# Shaping a minibinder for a bacterial HEPN domain protein

The target is a bacterial Swt1-like HEPN domain-containing protein, possibly represented here by a single domain.

Target sequence: MPSVSDFRTYAFDRARVEAAGRIIGSRVYWKLYAIENLLRVLVHSVLTAQAGANWWNVAVDPKLRQRVADRMKEYTSHPWHSTPGKHDVYYTFLSDLSKIITANSHLFKPIIPDIDQWVARIEQVRLPRNIVGHMNWPSTTDRQRIDVCHADLQQLVQQVASQGVPLSVP

The starting design is a minibinder of 74 residues: MSEDEDDREFELDVMKRMTRSWFEKRVAAGEPATEEDYRAFMNREVIGFDHYPPEVRAELEAFFRELREEHRRR

The predicted pose of the binder on its target:
């Protein structure tokens, strides 16, 4: 359902475009930022505990590793710009994280017995994240999916921490 | 296989993994796992599930029926 904040439903007005951007930034984008980066921390922390510090090279599918390496080429070709981060995981998309978890579910299950349900929850956010990530207006249902996933992930982080798994920044 | 086809197959696989996990938990708890129970679970867990393509919903229900049949044979 369109909202009064979606500039596309009105005649052109530069102020509406800018206002829409502020609303997405303040109400939606920060939750997506949290979801994806909390998931990076969880994947890094669990796989470090279960597969060691070199988990990227031993637990991640070679085709996925190659896709990330290809993305890294843009930044290595333009060293006067900053990079997404020092760890390969900062070059992953949300969909890559879901695939890494699913391929290694046997390593996640001792810590997160219902990991398959969690991946299903995260997968519901993939397309909403792409809409916002490409600077487009998310639907009410998309926002609801993001809100729910964000709230759920807060609980998952607490659950993993309570089991004594060190949560570390990659 | 293209990245789009991989993503479609992955999304469906994820839903099937969730279905299996839910079913196995219900069985372990001695709780009923009827088709009505499954539909209620999916409508609760998947926002907008009733707007998914009917063929996708049918494939997931067929997968659920297979899980029940496999369990019944044990």
């Amino acid at each position: 359902m369109p909202s009064v904040s979606d500039f596309r439903t009105y005649a052109f007005d530069r102020a509406r475009v800018e206002a829409a951007g502020r609303i997405i930034g303040s109400r939606v984008y920060w939750k997506l930022y949290a979801i994806e980066n909390l998931l990076r921390v969880l994947v890094h922390s669990v796989l470090t505990a279960q597969a060691g510090a070199n988990w990227w090279n031993v637990a991640v599918d070679p085709k996925l590793r190659q896709r990330v390496a290809d993305r890294m080429k843009e930044y290595t070709s333009h060293p006067w710009h900053s990079t997404p981060g020092k760890h390969d995981v900062y070059y992953t998309f949300l969909s890559d994280l879901s695939k890494i978890i699913t391929a290694n579910s046997h390593l996640f299950k001792p810590i997160i017995p219902d990991i398959d349900q969690w991946v299903a929850r995260i997968e519901q956010v993939r397309l909403p994240r792409n809409i916002v990530g490409h600077m487009n207006w998310p639907s009410t249902t998309d926002r609801q999916r993001i809100d729910v996933c964000h709230a759920d992930l807060q609980q998952l982080v607490q659950q993993v921490a309570s089991q004594g798994v060190p949560l570390s920044v990659p | 296989m293209s990245e789009d086809e991989d993503d479609r197959e992955f999304e469906l696989d994820v839903m099937k993994r969730m279905t299996r996990s839910w079913f196995e938990k219900r069985v372990a708890a001695g709780e009923p796992a009827t088709e009505e129970d499954y539909r209620a679970f999916m409508n609760r867990e998947v926002i907008g599930f009733d707007h998914y393509p009917p063929e996708v919903r049918a494939e997931l229900e067929a997968f659920f029926r297979e899980l029940r049949e496999e369990h019944r044979r044990r």

The target's site is mostly helical. It mixes basic residues (Arg67, Lys99, Arg121, Arg126, Arg145), acidic ones (Asp116, Glu123), polar ones (Thr102, Gln117, Gln124) and small hydrophobic ones (Val119, Ala120, Val148). The binder meets it with its first helix, its second helix and the following loop.

Each candidate adds mutations to the template, the best design so far, and is compared with it. All structures and outcomes here are model predictions, untested by experiment.

## D7E and F41Y

What happens if D7E lengthens an acid in the first helix and F41Y adds a hydroxyl in the second? Predicted binding is essentially unchanged, and the template stays. Like Asp7, Glu7 forms salt bridges with target Lys99 and Arg126, but it also approaches the like-charged Glu123. Tyr41 hydrogen-bonds to target Gln117, which Phe41 only grazes, while binder Glu3 loses its salt bridge with Arg67. The gains and losses may cancel.

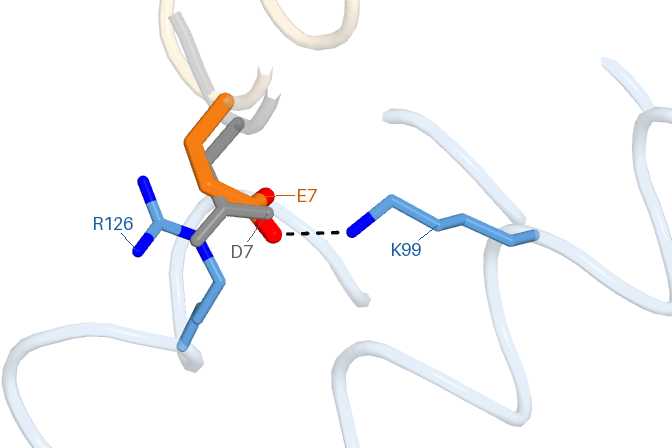
D7E is shown with the old side chain in gray, the new one in orange, and target Lys99 and Arg126 in blue. These views use one predicted model apiece and draw its polar contacts as dashes; the description keeps to bonds found in a majority of the models.

## I47E and Y52W

How does the loop respond to I47E with Y52W? The modelled interface deteriorates. Binder Ile47 rests against target Gln144, Arg145 and Val148, and its backbone hydrogen-bonds to Gln124 and Arg145; Tyr52 only brushes Arg145. A charged glutamate may suit that packing poorly, but the candidate has no reliable pose in which to check.

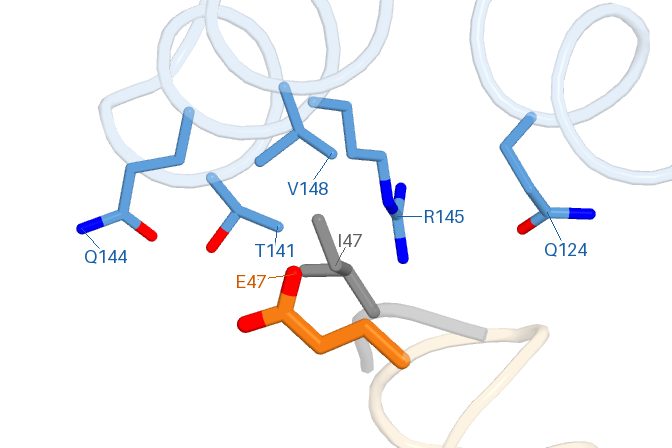
I47E is shown beside target Gln124, Arg145 and Val148.

## E11P, M18G, V46A and I47N

What comes of E11P and M18G in the first helix, with V46A and I47N in the loop? The result is a large predicted loss, and the binder cannot be placed with confidence. Proline and glycine both tend to weaken helices, and glycine removes the Met18 side chain that covers target Gln117 and Ala120. The loop also gives up hydrophobic bulk. Any of these could contribute.

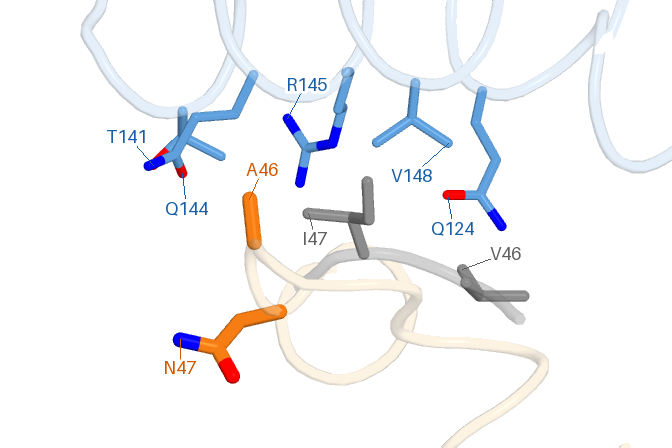
I47N and V46A appear with target Gln124, Gln144, Arg145 and Val148.

## E3Q and V14W

Where does neutralizing an acid with E3Q, while enlarging a side chain with V14W, leave the design? It is much less likely to bind, by the model. In the template, Glu3 pairs with target Arg67, and Val14 sits against target Val119 and Ala120. Tryptophan may be too large for that space, though no dependable pose confirms a clash.

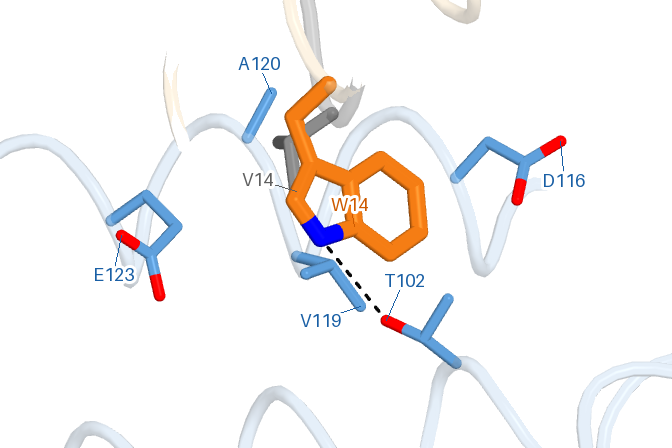
V14W is drawn near target Val119, Ala120 and Glu123.

## D13N and I47L

What about the conservative pair D13N and I47L? Together they are predicted to destabilize the complex, leaving its geometry uncertain. Binder Asp13 hardly reaches target Thr102, whereas Ile47 is well packed. Leucine keeps the hydrophobicity but moves the branch point, so shape may matter at position 47.

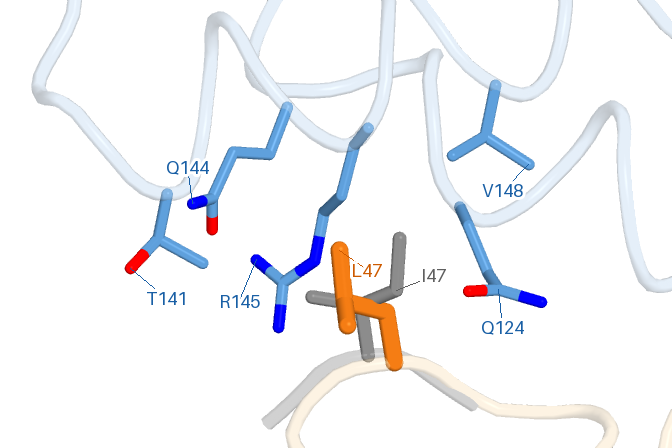
I47L is shown against target Gln144, Arg145 and Val148.

## E3W and F10Q

Suppose E3W adds an aromatic ring to the first helix and F10Q removes one: what follows? There is a predicted loss, with no trustworthy pose. Binder Phe10 spreads across target Ser98, Lys99, Thr102 and Glu123, and a flexible, polar glutamine probably covers that surface less well. Tryptophan's effect at position 3 cannot be separated out.

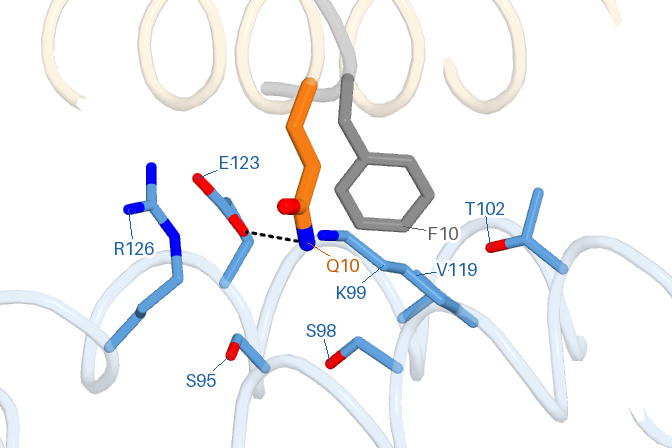
F10Q appears with target Ser98, Lys99, Thr102 and Glu123.

## R17L and G48N

How do R17L in the first helix and G48N in the loop fare? The modelled interface deteriorates sharply, and no clear pose emerges. Binder Arg17 lies against target Thr102 and Asp116, a polar patch that leucine may suit poorly. Gly48 makes only glancing contact with target Arg145, but replacing a glycine can also restrict a loop.

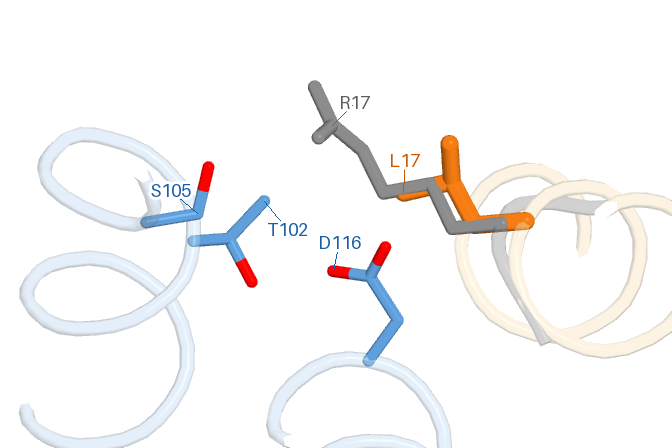
R17L is shown near target Thr102, Ser105 and Asp116.

## E3K and E45S

What is the effect of replacing two acids through E3K and E45S? Predicted binding holds about level, so the template is retained. Lys3 has no lasting target contact, and the salt bridge with Arg67 disappears. Ser45 gives up the bridge to target Arg121 but keeps the backbone hydrogen bond to Gln124, against which binder Val46 now packs. Neither bridge seems essential here.

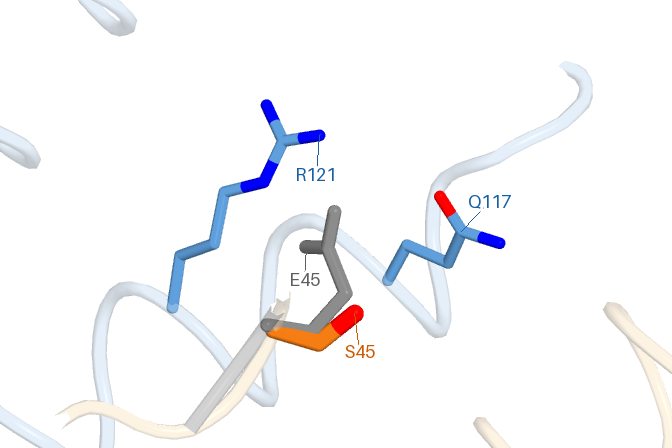
E45S is drawn with target Gln117 and Arg121.

## E11Y and S21N

What do E11Y and S21N do to the first helix's fit? The candidate is less likely to bind, by the model, and its placement is unresolved. Binder Glu11 bridges to target Arg126 while sitting close to the like-charged Glu123; Ser21 just skims target Asp116. A bulky tyrosine ring may fit awkwardly among those charged side chains.

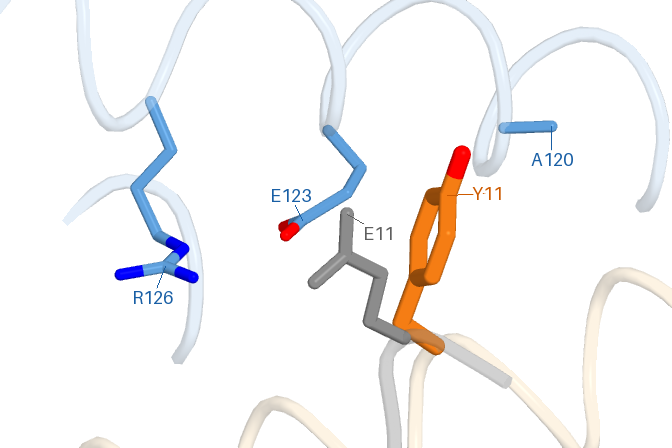
E11Y appears beside target Ala120, Glu123 and Arg126.

## R17S and K25G

What if R17S and K25G shorten two basic residues? They are predicted to destabilize the complex severely, with no credible pose remaining. Serine lacks the reach of Arg17 toward target Thr102 and Asp116. Glycine cannot supply the side-chain hydrogen bond from Lys25 to target Gln117, and may also loosen the helix.

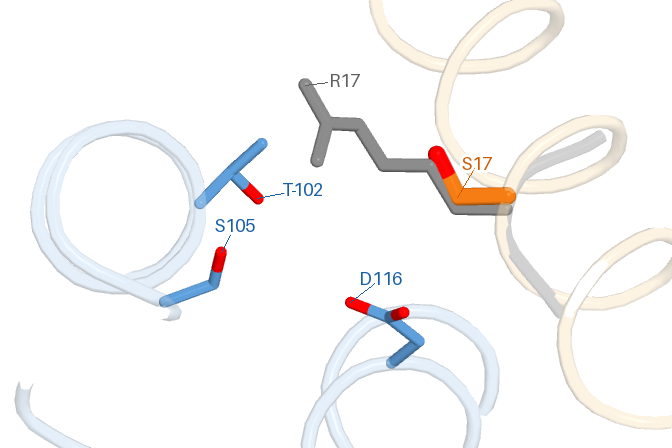
R17S is shown with target Thr102, Ser105 and Asp116.

## R17G and E45M

How does R17G play out alongside E45M? This is a predicted loss, and the model cannot settle on a pose. Methionine cannot form a salt bridge with target Arg121, but the Ser45 candidate manages without one. Suspicion therefore leans toward removing binder Arg17, although neither mutation is tested alone.

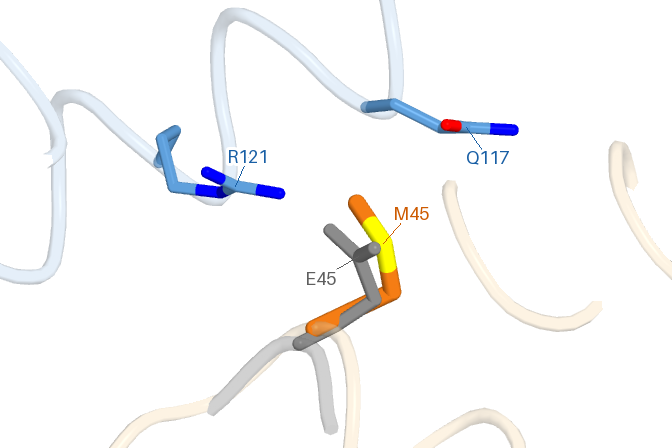
E45M is drawn near target Gln117 and Arg121.

## D6E and D13L

What happens when D6E extends an acid and D13L makes another position hydrophobic? The modelled interface improves, and this candidate becomes the template. Asp6 has no stable target contact, but the longer Glu6 reaches Arg67, taking over the salt bridge from binder Glu3. Leu13, like Asp13, only grazes target Thr102.

Binder Arg17 now hydrogen-bonds to target Ser105 and forms a salt bridge with Asp116, despite nearing the positive Lys109. Binder Lys25 loses its bond to Gln117. Removing the nearby Asp13 may free Arg17 to face the target, but the two mutations share the credit.

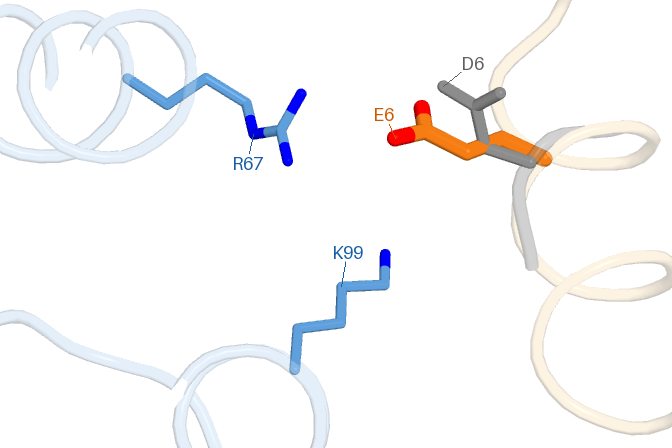
D6E is shown with target Arg67 and Lys99.

## E11D and V46E

On this template, what do E11D and V46E bring? They bring a large predicted loss and an undetermined pose. Aspartate keeps the negative charge near target Glu123 while shortening the reach toward Arg126. Glutamate puts a charge where binder Val46 lightly meets target Gln124. Either could be responsible.

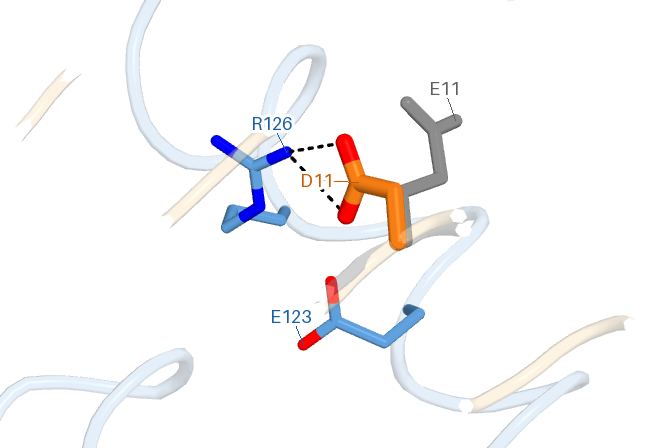
E11D appears beside target Glu123 and Arg126.

## E11Q and V14A

How does the helix take E11Q, which removes a charge, and V14A, which trims a side chain? The candidate is more likely to bind, by the model, and both mutations enter the template. Gln11 hydrogen-bonds to target Arg126 without the like-charge encounter with Glu123. Ala14 makes only light contact with target Val119, Ala120 and their neighbours.

Binder Asp7 loses its bridge to Arg126, while Glu3 gains one with target Arg71 but nears Asp96. Less repulsion and less crowding are both plausible explanations for the gain.

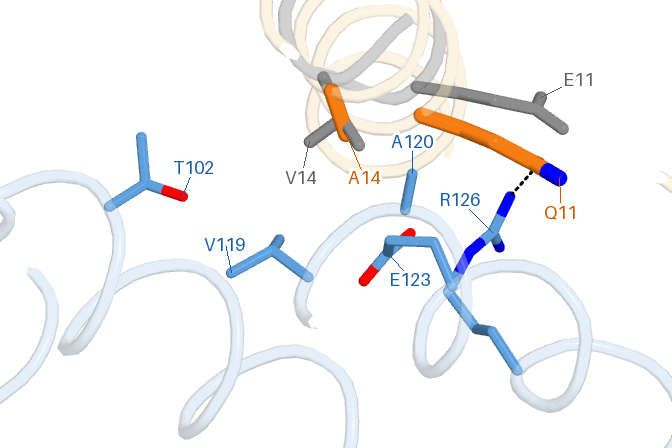
V14A and E11Q are shown with target Val119, Ala120, Glu123 and Arg126.

## E3Q, M15F, H51E and P53S

What results from E3Q and M15F in the first helix, plus H51E and P53S in the loop? The set is predicted to stabilize the complex, and all four are carried forward. Phe15 packs against target Ala120 and Gln124, where Met15 has no persistent contact. Gln3 gives up both the bridge to target Arg71 and the repulsion from Asp96. Positions 51 and 53 have no steady target contact before or after.

Binder Asp7 regains Arg126, Gln11 moves its hydrogen bond to Glu123, and Phe10 loses its packing with Glu123. The new ring is a likely contributor, though not an isolated one. Since E3Q is tolerated here, V14W looks the likelier cause of their earlier joint loss.

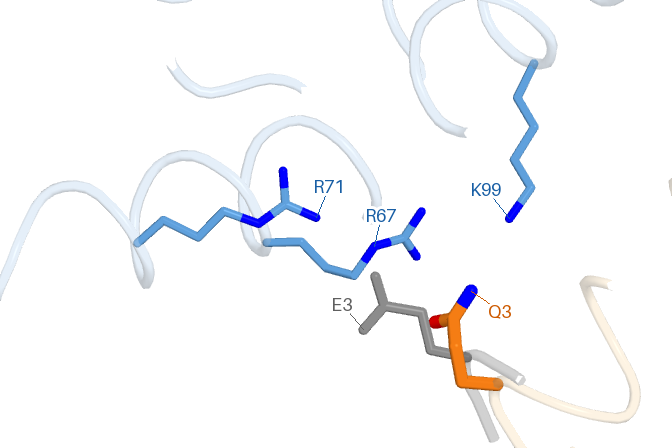
E3Q is drawn with target Arg67, Arg71 and Lys99.

## D7S and R17Q

What follows when D7S and R17Q replace two charged residues with neutral, polar ones? The modelled interface deteriorates greatly, and the template stands. Ser7 loses the salt bridges with target Lys99 and Arg126. Gln17 still rests against target Asp116, but without arginine's salt bridge, its hydrogen bond to Ser105 or its packing on Thr102. Binder Glu6 also lets go of Arg67. Losing so much charge pairing probably explains the drop.

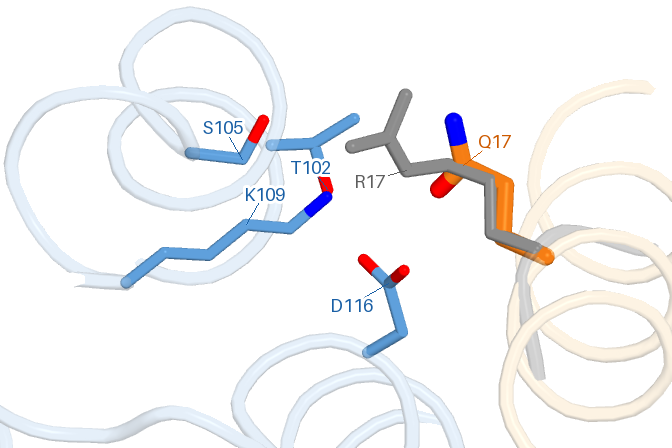
R17Q appears with target Thr102, Ser105, Lys109 and Asp116.

## What this target wants from a binder

The best design carries E3Q, D6E, E11Q, D13L, V14A, M15F, H51E and P53S. It has a confidently modelled interface and a large predicted gain over the start.

Final sequence: MSQDEEDREFQLLAFKRMTRSWFEKRVAAGEPATEEDYRAFMNREVIGFDEYSPEVRAELEAFFRELREEHRRR

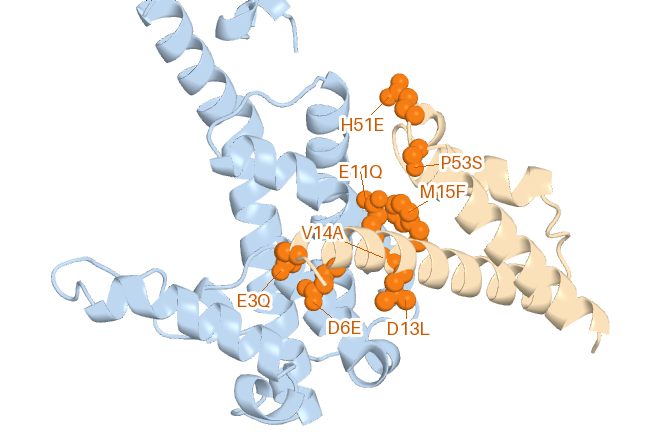
The final complex is shown with the target in pale blue, the binder in pale orange, and side chains that differ from the start as orange spheres.

Because mutations come in groups, preferences at single positions are inferences. The predictions favor complementary charges along the binder's first helix: Glu6 for target Arg67, an acid at position 7 for Lys99 and Arg126, and Arg17 for Asp116 and Ser105. Between them, they favor neutral Gln11 beside target Glu123, a small residue at position 14, and hydrophobic packing from Phe10, Phe15 and Met18.

In the loop, they favor Ile47 against target Gln144, Arg145 and Val148, with the backbone at positions 45 and 47 bonding to Gln124. Acids at positions 3 and 45 appear dispensable.

The predictions argue against replacing Arg17 or Ile47, since every candidate that does so fares worse. They also discourage a polar residue at position 10, great bulk at 14, tyrosine or aspartate at 11, and proline or glycine within the first helix.